User: How does a small helical protein grip a surface that mixes greasy aromatic rings with charged side chains? The target is a DUF1905 domain-containing protein from Sphingobium.

Target sequence: MPHEAERLRFTFEAEVISWRGPAPYVFIAVPLHDAQALREAGRAVSYGWGMIPAKVTIADVTFETSLFPRDGSYYLPLRDKVRAQLDISVGDRVSVTLEVPAASPRAG

Starting minibinder: SLKKLIEVFKIQLEVLKEKFKDSPKLKNVIEEVLNLDITTYKELKDSAFYIMAAAQNESEEAFKEAMKIMKELEKKYGVDMGPLFQ

Expert: It has to cover the rings while giving nearby polar groups partners to replace the water they lose. The target presents Trp19, Tyr25 and Phe68 on strands, and Tyr47, Trp49, Arg70 and Arg79 on loops. The starting binder meets them mainly with its third and fourth helices and its tail. All structures and outcomes here come from computation, not from measurement. Each design mutates the incumbent, the best binder so far, and is compared with it.

User: What happens with K71R and Q86L?

Expert: The modelled interaction is essentially unchanged. Binder position 71, in helix 4, trades contact with the target's Tyr47 for Gly48, and the new terminal leucine only grazes the target's Gly72. Neither mutation is kept.

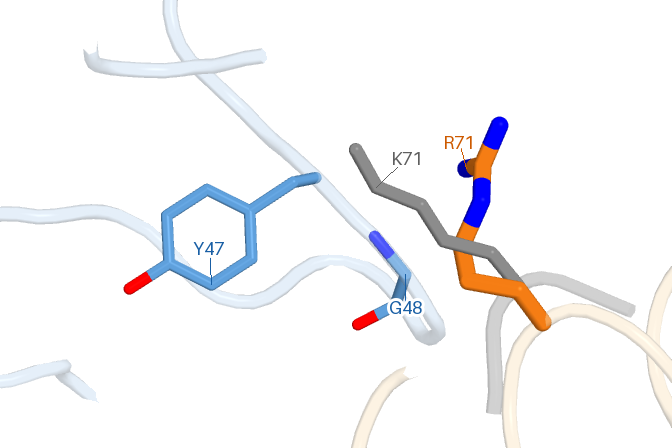
K71R near target Tyr47 and Gly48, with the old side chain gray, the new one orange and target residues blue. The close-ups each come from a single predicted structure, whose polar contacts are dashed; the text follows the consensus of the predictions, so the two can differ.

User: And Q56G with F63L?

Expert: This design is predicted to bind worse, and its placement becomes uncertain. In the incumbent, Gln56 in helix 3 hydrogen-bonds to the target's Thr65 and Ser66 backbone, while Phe63 in helix 4 rests against target Tyr47 and Ser66. Shrinking both probably removes support, and glycine may also loosen the helix.

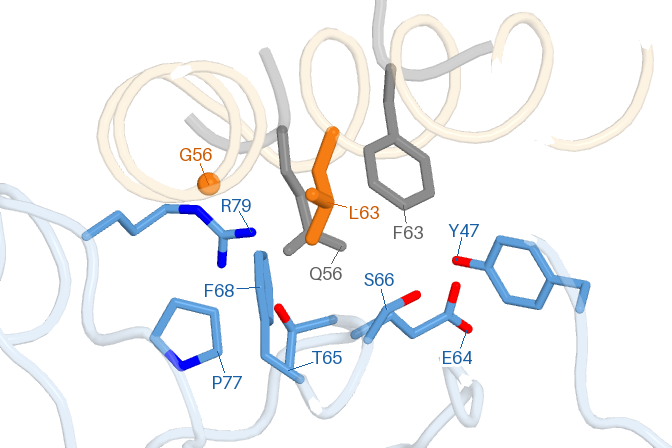
Q56G and F63L near target Tyr47, Thr65, Ser66 and Phe68.

User: What about N35K, A53S and Q56F?

Expert: By the score, it is level with the incumbent. The binder shifts, and its Phe56 lies against the target's Phe68, Pro77 and Arg79 in place of glutamine's hydrogen bonds. The binder's Ser53 makes only glancing contact, and position 35 stays uninvolved. New packing may offset lost polar contacts, so the starting design stays.

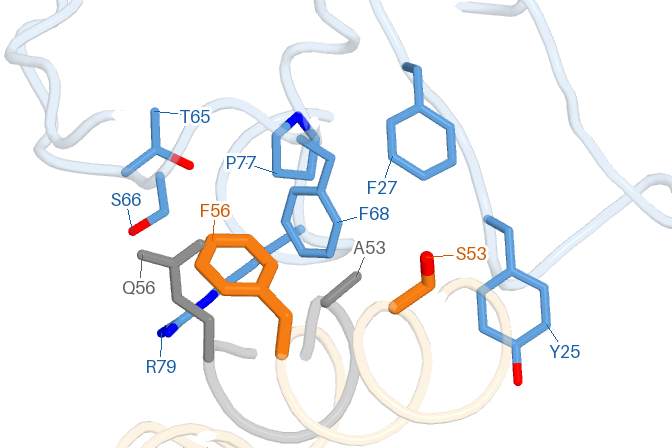
Q56F and A53S near target Tyr25, Phe68, Pro77 and Arg79.

User: How do D46K, F49W and Q56N fare?

Expert: Predicted binding stays about the same. Replacing the binder's Asp46 removes a salt bridge to target Arg70. In a shifted pose, however, the tryptophan at binder position 49 reaches the target's Trp19, Phe27 and Phe68, and the new asparagine hydrogen-bonds to target Arg79. Gains and losses seem to cancel, and nothing is retained.

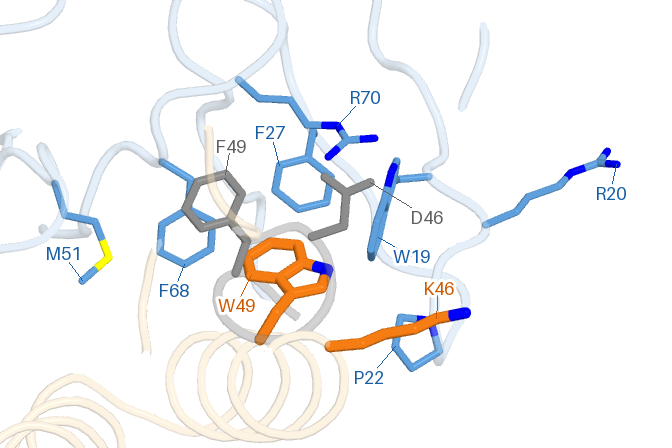
F49W and D46K near target Trp19, Phe27, Phe68 and Arg70.

User: Take F49Y, E74V and L84K.

Expert: The modelled interaction holds roughly steady. The binder's Tyr49 keeps phenylalanine's contacts with target Phe68 and Pro69 and adds a hydrogen bond to the backbone of target Trp49. The binder's Val74 gives up glutamate's bond to that same backbone, and position 84 moves from target Pro69 to Gly72. The incumbent remains.

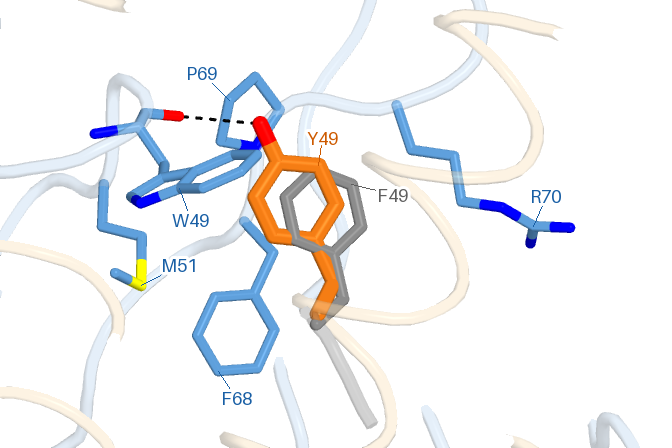
F49Y near target Trp49, Phe68 and Pro69.

User: What do A53S and K64L do?

Expert: The modelled interaction gets much stronger, making this the incumbent. Binder position 53 moves from the target's Phe68 to Tyr25, and Leu64 meets target Tyr47, where lysine had no lasting contact. The binder reseats, losing its Lys25 salt bridge to target Asp80 but bringing its Phe49 against target Phe27 and Tyr75. That fuller aromatic enclosure plausibly helps. Neither mutation can take sole credit, and A53S brought no net gain in its earlier combination.

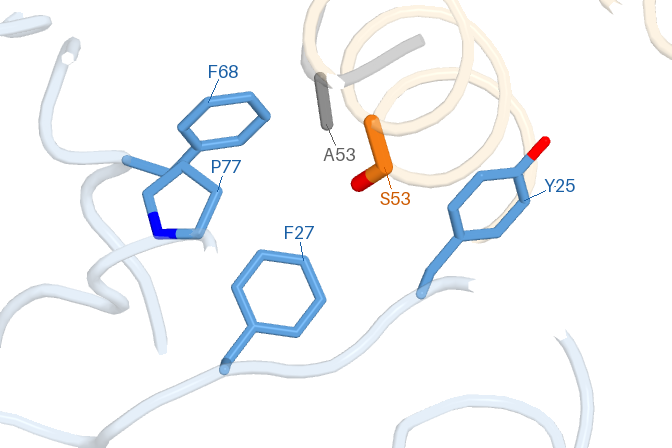
A53S near target Tyr25, Phe27 and Phe68.

User: From there, what about Q56G and M67W?

Expert: The design is far inferior by the score, with no reliable docking arrangement. The incumbent's Gln56 now lies against target Phe68 and Pro77 and hydrogen-bonds to Arg79, while its Met67 fits among target Tyr47, Trp49 and Met51. Glycine removes the former side chain, and a rigid indole may not fit where flexible methionine does.

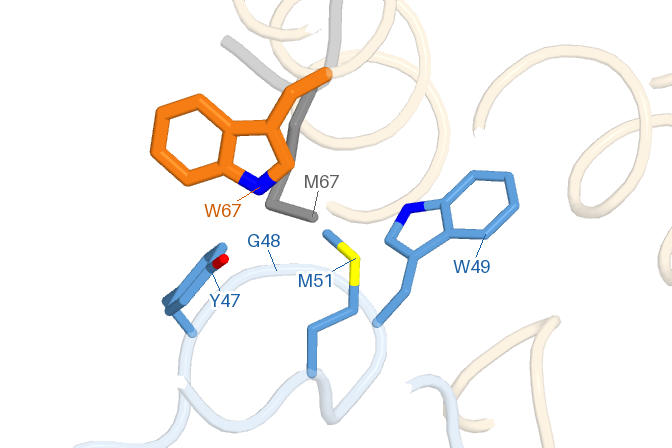
M67W near target Tyr47, Gly48, Trp49 and Met51.

User: And F49Y with F85M?

Expert: Predicted binding is much worse. The binder's Phe49 sits among target Trp19, Phe27, Phe68, Arg70 and Tyr75, but tyrosine leaves that pocket for target Trp49 and Pro69. In the tail, Met85 loses phenylalanine's contacts with target Trp49 and Met51. Several contacts of the starting pose return. Tyrosine was tolerated in the starting background, so its cost, if any, may lie in undoing the newer fit.

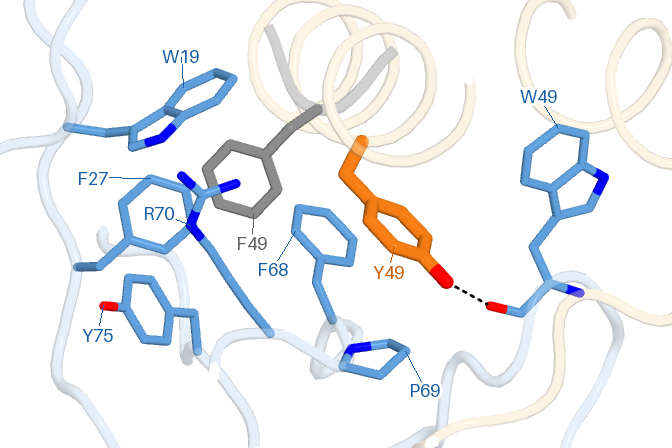
F49Y near target Trp19, Phe27, Trp49, Phe68 and Pro69.

User: How about Y41E, Q56H and M81L?

Expert: This one is predicted to bind better and becomes the incumbent. The binder's His56 keeps glutamine's contacts with target Phe68, Pro77 and Arg79, adds a hydrogen bond to Thr65 and lies against Arg79 too. Imidazole offers both a flat face and polar nitrogens, which seems to suit this mixed patch. Binder Leu81 touches target Trp49 as methionine did, and position 41 stays off the interface.

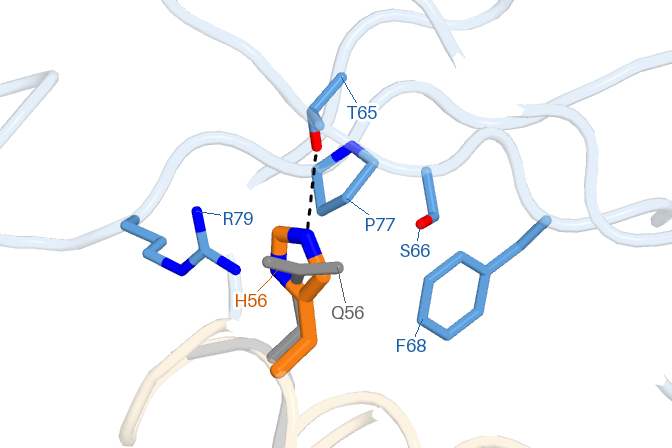
Q56H near target Thr65, Phe68, Pro77 and Arg79.

User: What comes of D46Y and F49M?

Expert: The modelled interaction gets much weaker. The binder loses Asp46's salt bridge to target Arg70 and Phe49's aromatic pocket, and both replacements end up against target Pro22. With that shift, binder Tyr50 also leaves target Trp19 and Tyr25. This stretch of helix 3 appears to have lost its anchoring.

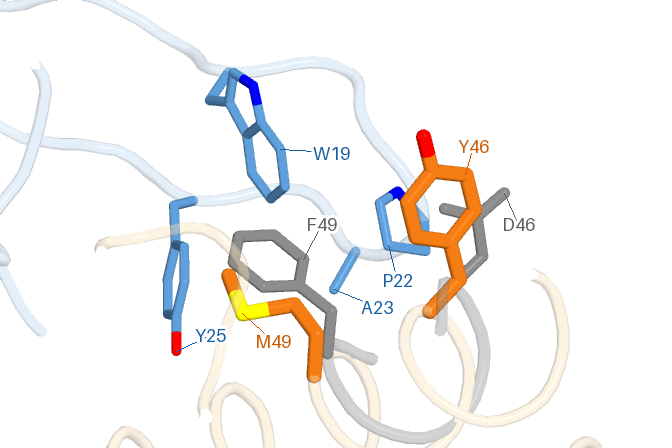
F49M and D46Y near target Trp19, Pro22 and Tyr25, with the old binder laid onto the new pose.

User: And F49D with A54Y?

Expert: By the score, it is far inferior. The binder's Asp49 only skims target Pro22 and Tyr25, and a carboxylate would be costly to bury in the aromatic pocket. Binder Ala54 fits against target Tyr25, whereas the bulkier tyrosine just brushes Ala23 and Pro24. The pose moves, breaking the salt bridge to target Arg70 as well.

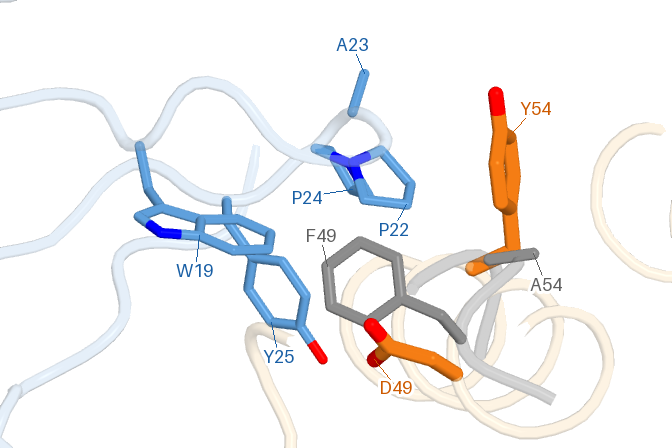
F49D and A54Y near target Pro22, Ala23, Pro24 and Tyr25, with the old binder laid onto the new pose.

User: What about N57L and E74K?

Expert: The pair is predicted to bind much worse. The binder's Leu57 still touches target Tyr25 and reaches Arg79, but cannot make asparagine's hydrogen bonds to Asp80. Binder Lys74 loses glutamate's hydrogen bond to target Trp49, and the pose shifts. Polar links at opposite sides of the site vanish together, so their separate worth is unclear.

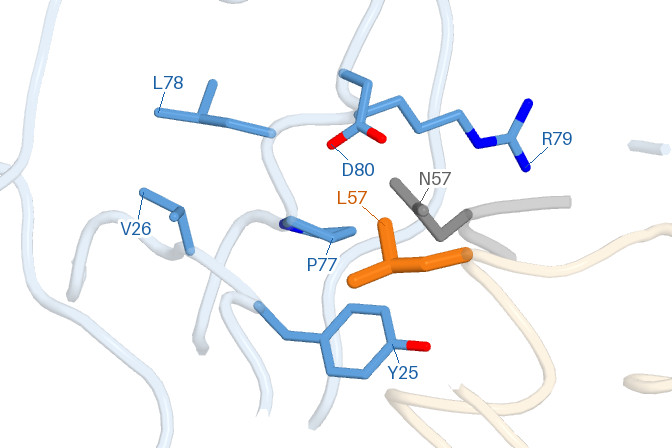
N57L near target Tyr25, Arg79 and Asp80.

User: How do L64G and L81W turn out?

Expert: They leave the modelled interaction much weaker. Glycine removes the binder's Leu64 contact with target Tyr47 and may destabilize helix 4, whose Phe63 and Met67 also lose some contact. The binder's Trp81 still meets target Trp49, so its larger ring gains no new partner.

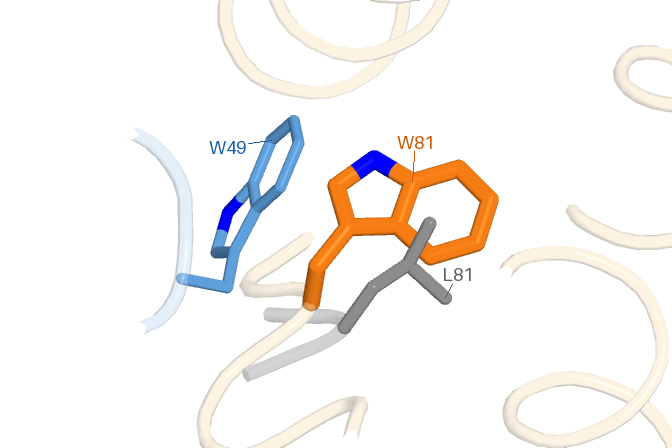
L81W beside target Trp49.

User: What happens with H56Q and L81M?

Expert: Predicted binding is much worse. The binder's Gln56 still bonds to target Thr65, but lacks histidine's side-chain hydrogen bond and packing with Arg79. The pose shifts, and binder Glu60 loses its salt bridge to that arginine. Binder Met81 still touches target Trp49. Since Y41E remains, the earlier gain seems to depend on His56, Leu81 or both, with the contacts pointing toward histidine.

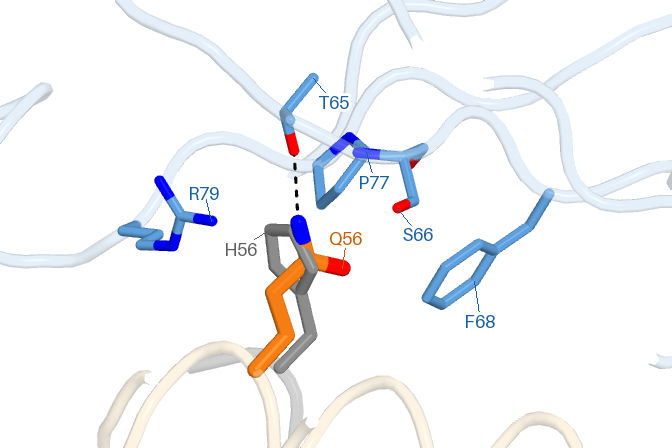
H56Q near target Thr65, Phe68, Pro77 and Arg79.

User: And F49M with F63W?

Expert: The result is far inferior by the score. The binder's Met49 retains target Phe68 and Arg70 but misses Trp19, Phe27 and Tyr75. Binder Phe63 nestles against target Tyr47, Met51, Ser66 and Phe68, while tryptophan only grazes Ser66. Too little ring at one position and too much at the other may explain the shifted pose.

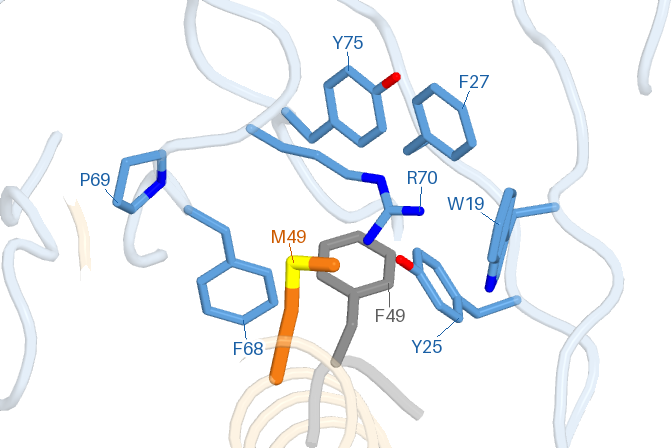
F49M near target Trp19, Phe27, Phe68, Arg70 and Tyr75.

User: What do K10R and G82S do?

Expert: The modelled interaction gets stronger, and both are kept. The binder's Arg10, in helix 1, has no lasting target contact, just like lysine. Its Ser82 brushes target Gly48 as well as the Trp49 that glycine already skimmed. These contacts do not explain the gain.

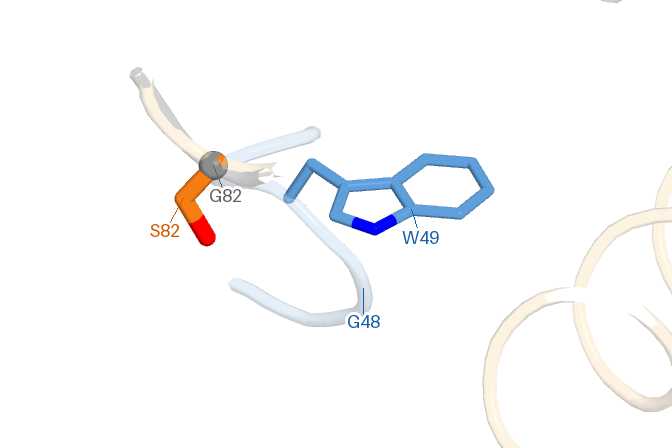
G82S near target Gly48 and Trp49.

User: Which design is best overall?

Expert: That last one, carrying K10R, Y41E, A53S, Q56H, K64L, M81L and G82S. It is predicted to bind far better than the start, with a confidently modelled interface.

Final sequence: SLKKLIEVFRIQLEVLKEKFKDSPKLKNVIEEVLNLDITTEKELKDSAFYIMSAAHNESEEAFLEAMKIMKELEKKYGVDLSPLFQ

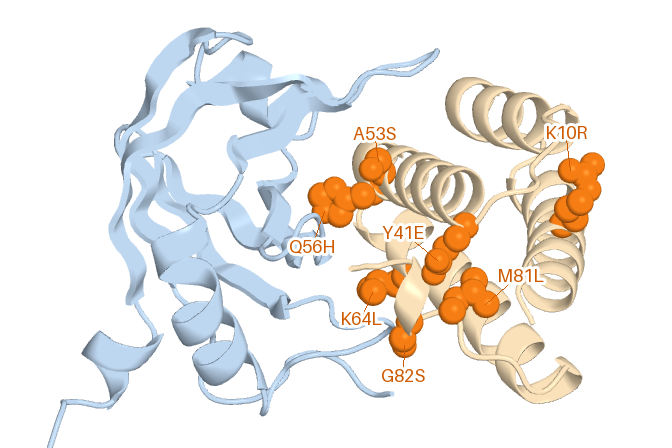
The final complex, with the target pale blue, the binder pale orange and side chains that differ from the start as orange spheres.

User: So what does this target want from a binder?

Expert: The predictions favor a helix 3 that fills the aromatic pocket around target Trp19, Phe27, Phe68 and Tyr75 with phenylalanine at binder position 49. Beside it, binder Tyr50 and the small Ser53 and Ala54 cover target Tyr25.

At the polar rim, they favor binder Asp46 opposite target Arg70, His56 between target Thr65 and Arg79, Asn57 bonding to target Asp80, and Glu60 pairing with target Arg79 and Arg106.

Along the target's Tyr47 to Met51 loop, they favor hydrophobic side chains at binder Phe63, Met67, Leu81 and Phe85, plus a hydrogen bond from binder Glu74 to target Trp49. Leucine is also favored at binder position 64, though it ends up against target Arg106 rather than Tyr47.

They disfavor designs with glycine at binder position 56 or 64, methionine or aspartate at 49, or bulky new rings at 54, 63, 67 or 81. Because every mutation comes with others, these preferences describe combinations more firmly than single residues.